Side-chain preferences of a nanobody against a YcgL domain

A loop methionine, met by both CDR1 and CDR3 of the starting nanobody, marked the site on the target, the YcgL domain-containing protein DFR30_0447 from Gammaproteobacteria. All structures and binding outcomes described here were computed, not measured.

Target sequence: MRMQCLVYKSLRQFDYYLFVKKGEDMERVPDALKTLLGNLEFVTDVELHDQRKLAQADVVEVMAQIEAEGYYLQMPPRQGLDHDIS

Starting nanobody: QVQLVETGGGLVQPGGSLRLSCTASGFLFFIYFMNWVRQAPGKGLEWLSRIGPGGALKKYADSVKGRFTISRDNAKNTLYLQMNSLQPDDTAVYFCARSDGSYGGEDPKRFSWGQGTQVTVSS

In silico complex, binder last:
């Protein structure tokens, strides 16, 4: 299975990245998520497939999330000291 | 900080049903995979089910498939587990758990945990 995606980064939430399926774009991204992320900056397009390695995620699960929900949100890892907006 | 509070446990007769709830606070609930895990007396943790951020992408352990249903209501920051056809072997403390990160394949050691709710299935 192969999936062409567009990747955006949030200008409001540091190190948050939004993956959407190319062609479908933002059509299924929830309004609450768009509000959370604020303005987005296009980063790149990328082809996902089952043999591609992602640093923070299993690519098969990512593609399943994009198919099911219309997006995948990549968040930075959380550590002991609180430095996010939670 | 992350808080997960389970409710809805109790005593039920074999064959009965319970619905567990987990209210989340201190994080953006709607962007995380959520899980149910249980621990029977004297035993280790048993992962039961997970659900994706939007309410799709449900998975179940074989031991509960067909009897338990996971769901979520993102407007209420609440995760649910409907448990049907309960048997004595389902007796355990049931935990709500948030996956660490945006995807559902993570090690349970990296979950954020609630305090649990007791479910007892007995005559």
């Amino acid at each position: 299975m192969r999936m062409q995606c567009l990747v955006y980064k949030s200008l409001r939430q540091f190190d948050y990245y939004l993956f959407v399926k190319k062609g479908e774009d933002m059509e299924r991204v929830p309004d609450a998520l768009k509000t959370l992320l604020g303005n987005l900056e296009f980063v790149t397009d990328v082809e996902l497939h089952d043999q591609r390695k992602l640093a923070q995620a299993d690519v098969v699960e990512v593609m399943a999330q994009i198919e099911a929900e219309g997006y995948y949100l990549q968040m930075p890892p959380r550590q002991g000291l609180d430095h996010d907006i939670s | 900080q992350v808080q997960l509070v389970e409710t809805g446990g109790g005593l039920v007769q074999p064959g009965g049903s319970l619905r567990l709830s987990c209210t989340a606070s201190g994080f953006l609930f709607f962007i995380y995979f959520m899980n149910w895990v249980r621990q029977a007396p004297g035993k280790g943790l048993e992962w039961l089910s997970r659900i994706g951020p939007g309410g799709a992408l449900k998975k179940y352990a074989d031991s509960v498939k067909g009897r338990f249903t996971i769901s979520r209501d993102n407007a209420k920051n609440t995760l649910y587990l409907q448990m049907n056809s309960l048997q004595p072997d389902d007796t355990a403390v049931y935990f709500c758990a948030r996956s660490d990160g945006s995807y559902g394949g993570e090690d349970p050691k990296r979950f954020s945990w609630g305090q649990g709710t007791q479910v007892t299935v007995s005559s």

Numbering is sequential along each chain, and residues belong to the binder unless assigned to the target. Initially, CDR1 covered a hydrophobic patch formed by target Ala32, Leu33, Leu36, Leu73 and Met75. CDR2 lay along the target helix bearing Glu61, Gln65 and Glu69, and CDR3 reached the strand around target Tyr72. Each variant was compared with the current lead, at first the starting design.

1. Ile31Leu ranked about the same as the start and was not kept. Ile31 had rested against target Leu73 and Met75, whereas leucine met target Leu36 and Met75, apparently an even exchange of hydrophobic partners.

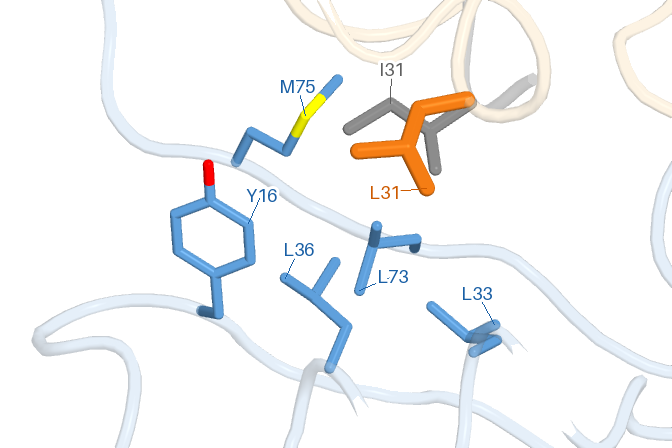
Ile31Leu near target Tyr16, Leu33, Leu36, Leu73 and Met75, with the old side chain gray, the new one orange and target residues blue. The close-ups each come from a single predicted structure, whose polar contacts are dashed; the text counts only contacts that most of the models share.

2. Phe27Arg + Leu28Phe + Ile31Arg ranked far worse. Phe27 had grazed target Ser86, Leu28 had contacted target Leu36, and Ile31 had covered target Leu73 and Met75. The variant could not be placed reliably. A charge at position 31 may have suited this nonpolar patch poorly, but that change was not tested alone.

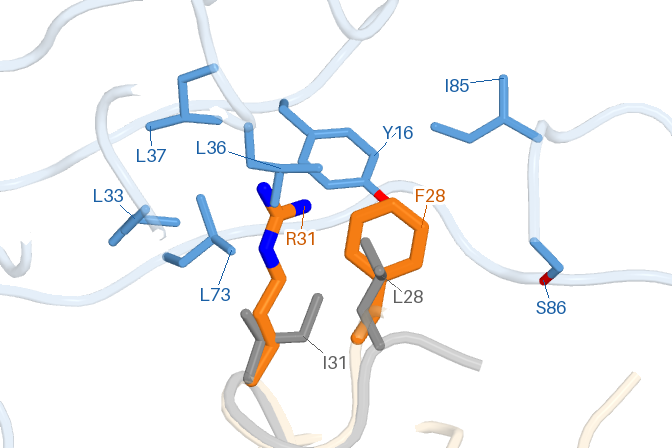
Ile31Arg and Leu28Phe, overlaid on the earlier pose, near target Leu33, Leu36, Leu37 and Leu73.

3. Tyr103Asn left predicted binding essentially unchanged and was set aside. The CDR3 tyrosine had leaned on target Ala57, while asparagine only brushed target Gln56, Ala57 and Gln65, suggesting that the ring contributed little.

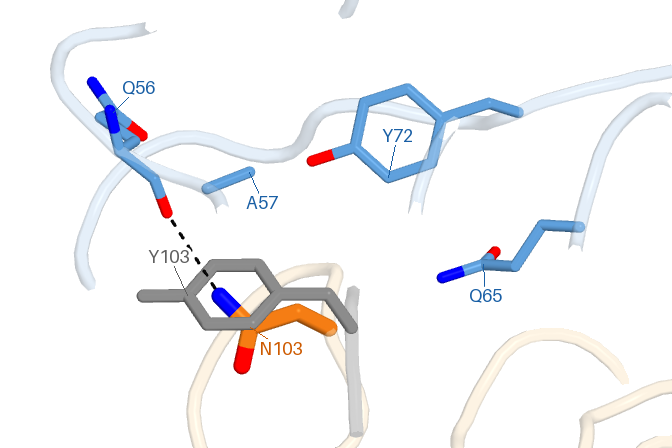
Tyr103Asn with target Gln56, Ala57, Gln65 and Tyr72.

4. Leu28Pro was predicted to boost binding and gave the new current lead. Both residues sat against target Leu36, so the contacts did not explain the gain. Proline restricts the backbone and may have steadied CDR1.

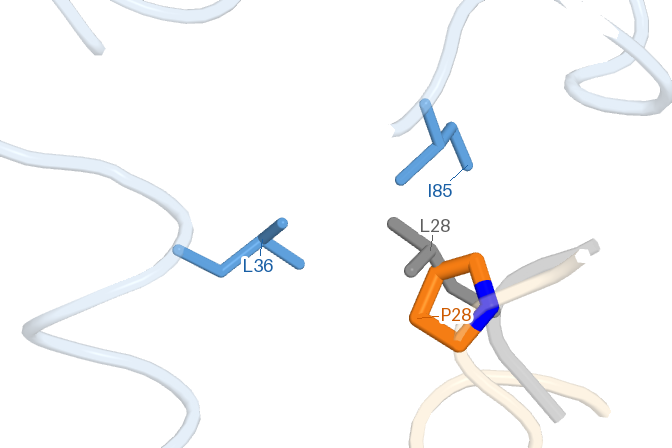
Leu28Pro with target Leu36 and Ile85.

5. Gly26Ala + Tyr32Ser + Arg110Tyr ranked lower. Position 26 still had no stable partner, Ser32 lost the tyrosine's contact with target Met75, and position 110 traded a faint touch on target Pro77 for one on target Arg78. The binder shifted, and Pro28 left target Leu36. Uncovering the methionine was a plausible but unisolated cause.

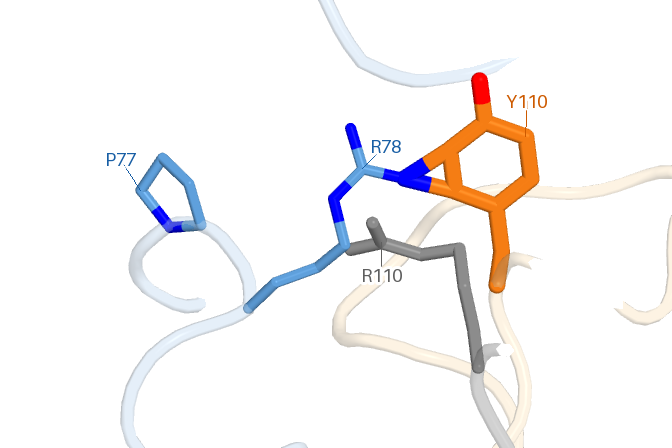
Arg110Tyr with target Pro77 and Arg78.

6. Tyr32Thr + Leu57His + Ser112Tyr was predicted to bind far more weakly, and no dependable pose emerged. Tyr32 had contacted target Met75, Leu57 had lain across target Ala64, Gln65 and Ala68, and Ser112 had lacked a steady partner. More polar residues at 32 and 57 may have disturbed packing in both CDR1 and CDR2.

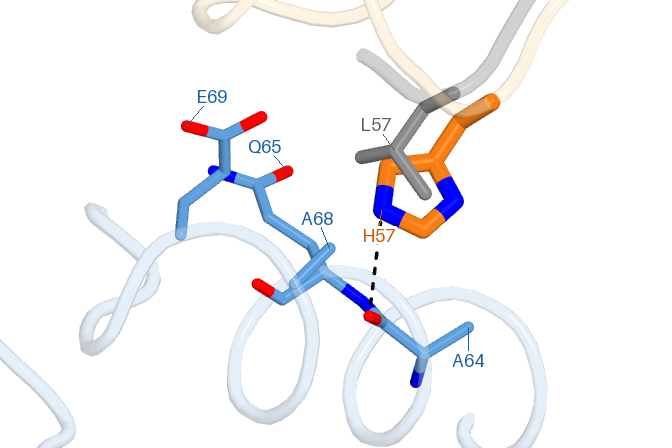
Leu57His with target Ala64, Gln65, Ala68 and Glu69.

7. Phe30Tyr was predicted to diminish binding. The ring stayed against target Ala32 and Leu33, and the tyrosine added a hydrogen bond to the backbone of target Ala32. That bond perhaps failed to repay the cost of stripping water from a hydroxyl at a nonpolar surface.

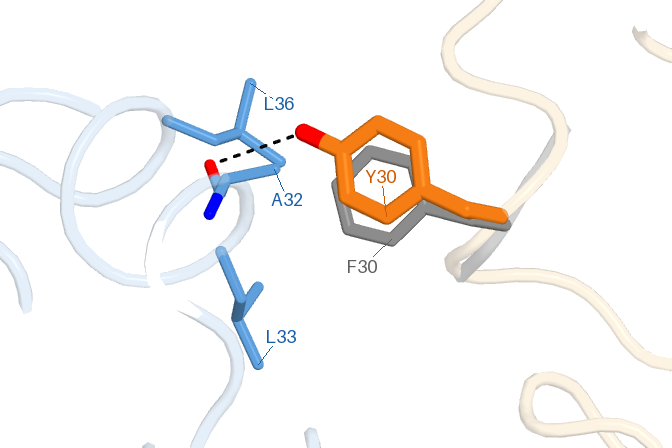
Phe30Tyr with target Ala32, Leu33 and Leu36.

8. Lys109Glu ranked level with the current lead and was not adopted. Neither side chain at this CDR3 position engaged the target steadily. Ser112 gained a hydrogen bond to target Arg78, without evident benefit.

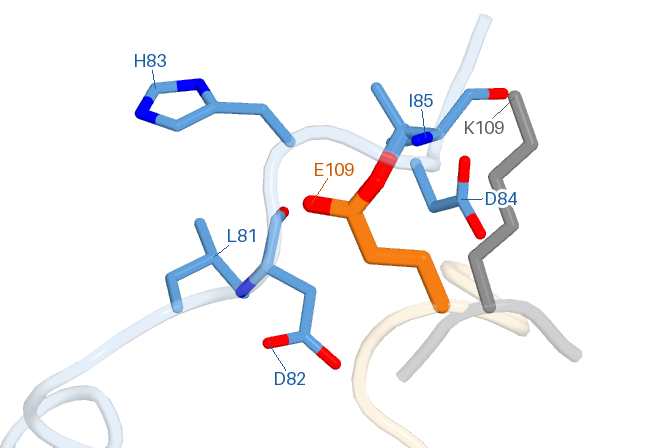
Lys109Glu with target residues Leu81 to Ile85.

9. Gly26Arg made no appreciable difference to the ranking and was dropped. Glycine had made no stable contact, and arginine only skimmed target Ser86. Pro28 lost its contact with target Leu36 at no apparent net cost.

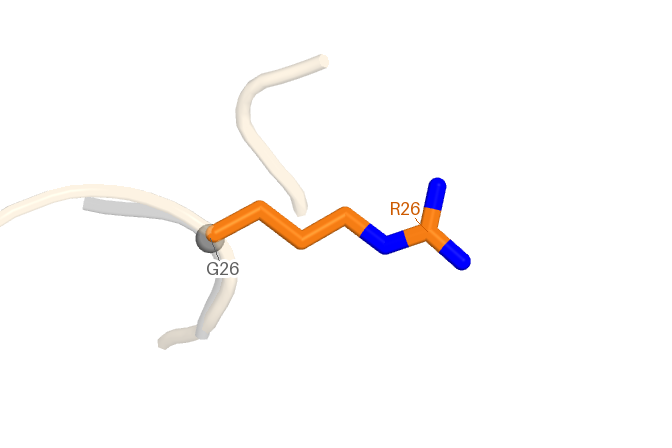
Gly26Arg, with no target residue close enough to draw.

10. Ile31Leu + Gly52Ser + Ser102Gly ranked higher and became the current lead. Leu31 kept target Leu73 and Met75 but exchanged target Leu36 for Leu33. Ser52 hydrogen-bonded to target Glu69, which glycine had scarcely reached. Ser102 had bonded to the backbone of target Leu73 and Met75 and contacted target Gln74, whereas Gly102 bonded through its own backbone to target Tyr72. In the shifted pose, Pro53 met target Gln65, the Gly55 and Ala56 backbones bonded to target Glu69, and Tyr103 left target Ala57. Surrounding the carboxylate with hydrogen-bond donors plausibly helped, although no single change could be credited.

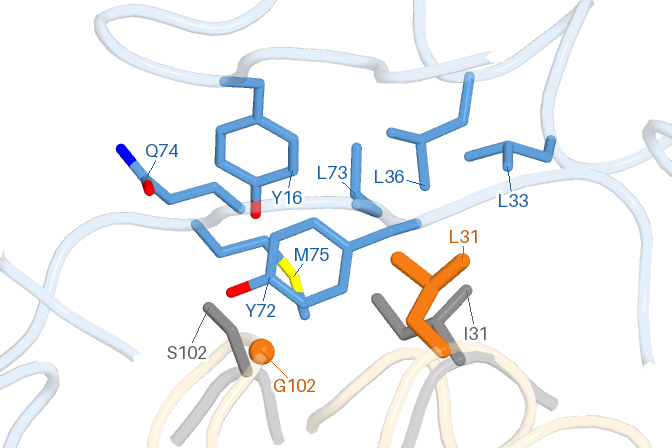
Ile31Leu and Ser102Gly with target Leu33, Leu36 and Tyr72 to Met75.

11. Lys109Glu, applied to this new lead, ranked worse. Position 109 again had no lasting contact, but the binder moved. Arg98 approached the like-charged target Arg78, Gly102 lost its bond to target Tyr72, and Tyr103 returned to target Ala57. The penalty therefore seemed indirect.

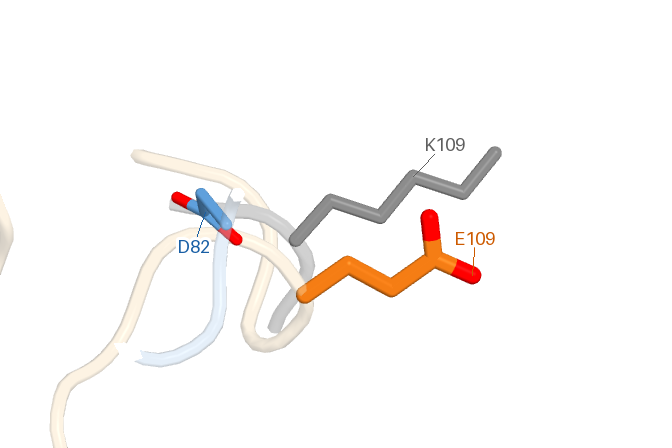
Lys109Glu with target Asp82.

12. Leu31Ile was predicted to bind more tightly and was carried forward. The restored isoleucine contacted target Leu36 instead of Leu33 and retained target Leu73 and Met75. Because the isomers had tied in trial 1, the advantage of the β-branched shape appeared to depend on the surrounding sequence or pose.

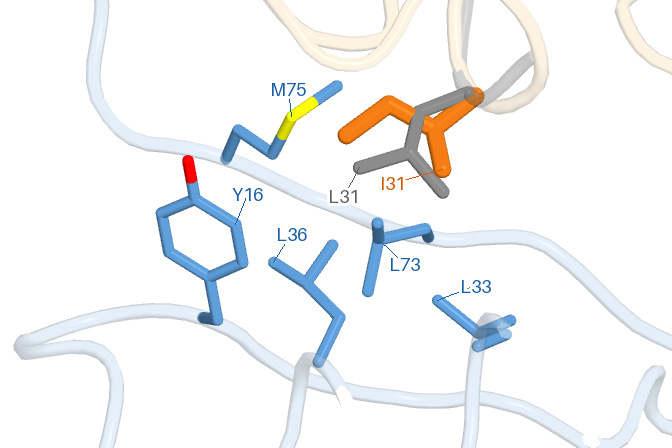
Leu31Ile with target Tyr16, Leu33, Leu36, Leu73 and Met75.

13. Pro53Ser + Gly101Phe + Phe111Tyr ranked far lower. Position 53 gave up packing against target Gln65 for a hydrogen bond to target Tyr71. Gly101 had lightly touched target Met75 and Pro76, whereas phenylalanine lay against target Glu61, Val62 and Tyr72. Position 111 still only grazed target Arg78. The pose changed, bringing Ala56 onto target Ala68 and breaking the bond from Gly102 to target Tyr72. Bulk at 101 may have displaced CDR3, though its effect was not separated from the others.

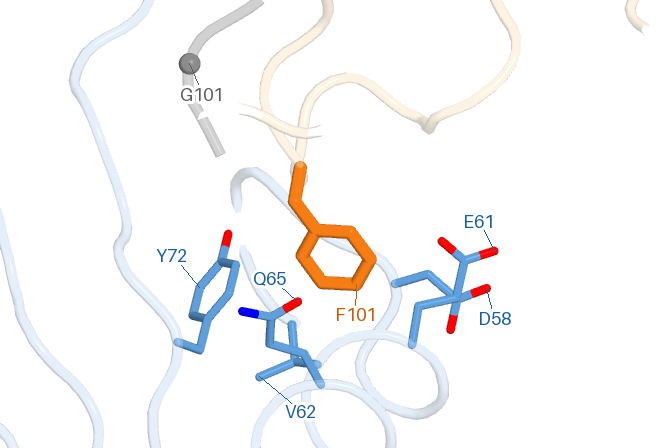
Gly101Phe, with the old binder overlaid on the new pose, near target Glu61, Val62, Gln65 and Tyr72.

14. Arg50Glu + Gly54Leu + Arg98Gln was predicted to diminish binding. Position 50 lost its salt bridge to target Glu61, and position 98 its slight contact with target Arg78. Leu54 preserved the backbone bond to target Glu69 and added packing against target Pro30, Glu69 and Tyr71. As the binder shifted, Ala56 met target Ala68, while Pro53 parted from target Gln65 and Gly102 from target Tyr72. These losses together presumably outweighed the added packing.

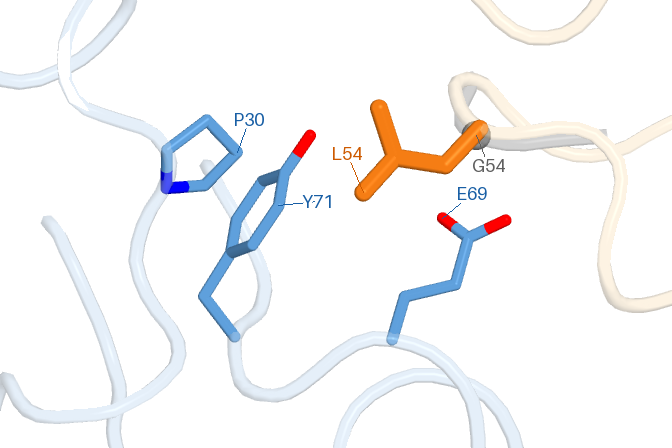
Gly54Leu with target Pro30, Glu69 and Tyr71.

15. Arg50Phe ranked worse. The neutral ring hardly reached target Glu61 and could not replace the salt bridge, suggesting that the charge pair mattered. Ser52, Ala56 and Tyr103 gained packing against target Glu69, Ala68 and Ala57, respectively, but Pro53, Leu57 and Gly102 lost their respective contacts with target Gln65, Ala68 and Tyr72.

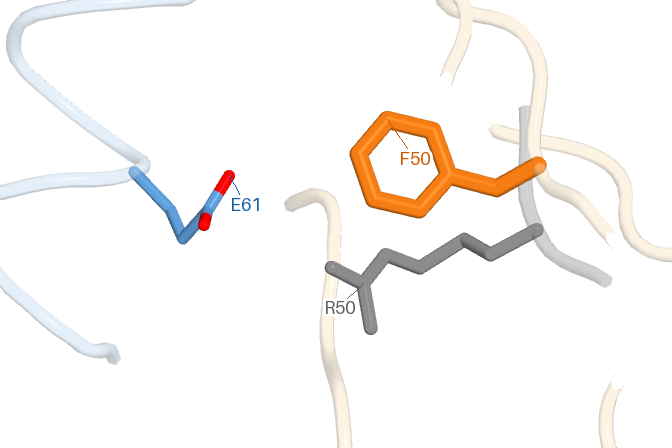
Arg50Phe with target Glu61.

16. Lys109Glu, now alongside Ile31, ranked about equal to the current lead and was not retained. Lysine had just brushed target Arg78, and glutamate found no steady partner, consistent with a peripheral position.

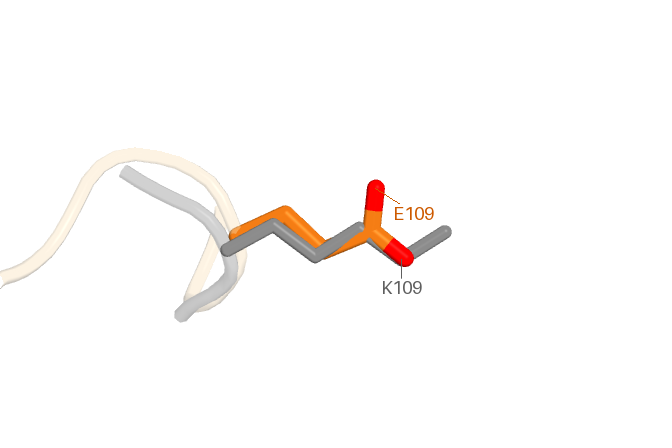
Lys109Glu, with no target residue near enough to be shown.

17. Arg98Ser was predicted to bind more weakly. A marginal contact with target Arg78 disappeared, as did the bond between Gly102 and target Tyr72. With so little direct contact, Arg98 may instead have supported the shape of CDR3.

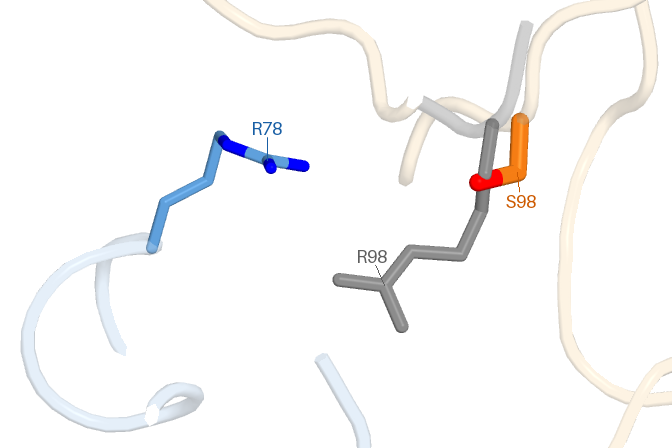
Arg98Ser with target Arg78.

18. Pro53Asp ranked lower. Proline had rested on target Gln65, whereas aspartate packed against and hydrogen-bonded to target Tyr71, close to the negative charge of target Glu69. Phe30, Ser52 and Ala56 gained packing against target Leu36, Glu69 and Ala68, respectively, while Gly102 lost its bond to target Tyr72. Charge repulsion and the loss of proline's rigidity were both possible causes.

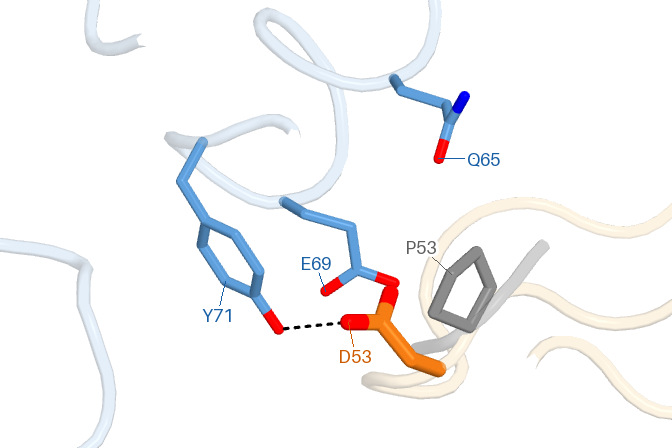
Pro53Asp with target Gln65, Glu69 and Tyr71.

The best design overall came from trial 12 and differed from the start by Leu28Pro + Gly52Ser + Ser102Gly. It ranked far better than the start, and its interface was predicted with confidence.

Final sequence: QVQLVETGGGLVQPGGSLRLSCTASGFPFFIYFMNWVRQAPGKGLEWLSRISPGGALKKYADSVKGRFTISRDNAKNTLYLQMNSLQPDDTAVYFCARSDGGYGGEDPKRFSWGQGTQVTVSS

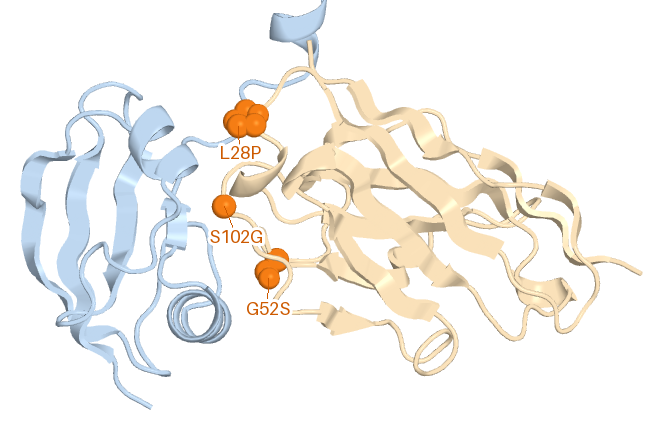
The whole final complex, with the target pale blue, the binder pale orange and side chains that differ from the start as orange spheres.

Against the target's hydrophobic patch, the predictions favored a largely nonpolar CDR1: Pro28 on target Leu36, Phe30 on target Ala32 and Leu33, Ile31 among target Leu36, Leu73 and Met75, and the Tyr32 ring on that methionine. Along the acidic helix, they favored a positive Arg50 opposite target Glu61, with Ser52 and the backbone of residues 54 to 56 bonding to target Glu69. Phe33, Pro53 and Leu57 supplied packing around target Gln65. In CDR3, the preferred design had glycines at 101 and 102, the latter bonded to target Tyr72, with Asp100 against target Pro77 and Arg78, and with Arg98 retained.

The predictions disfavored a hydroxyl on the ring at 30, aspartate at 53, and removal of arginine at 50 or 98. Charge at 31, small polar residues at 32 and bulk at 101 also fared poorly, though only tested alongside other changes. Added contacts often brought no predicted advantage when established ones were lost.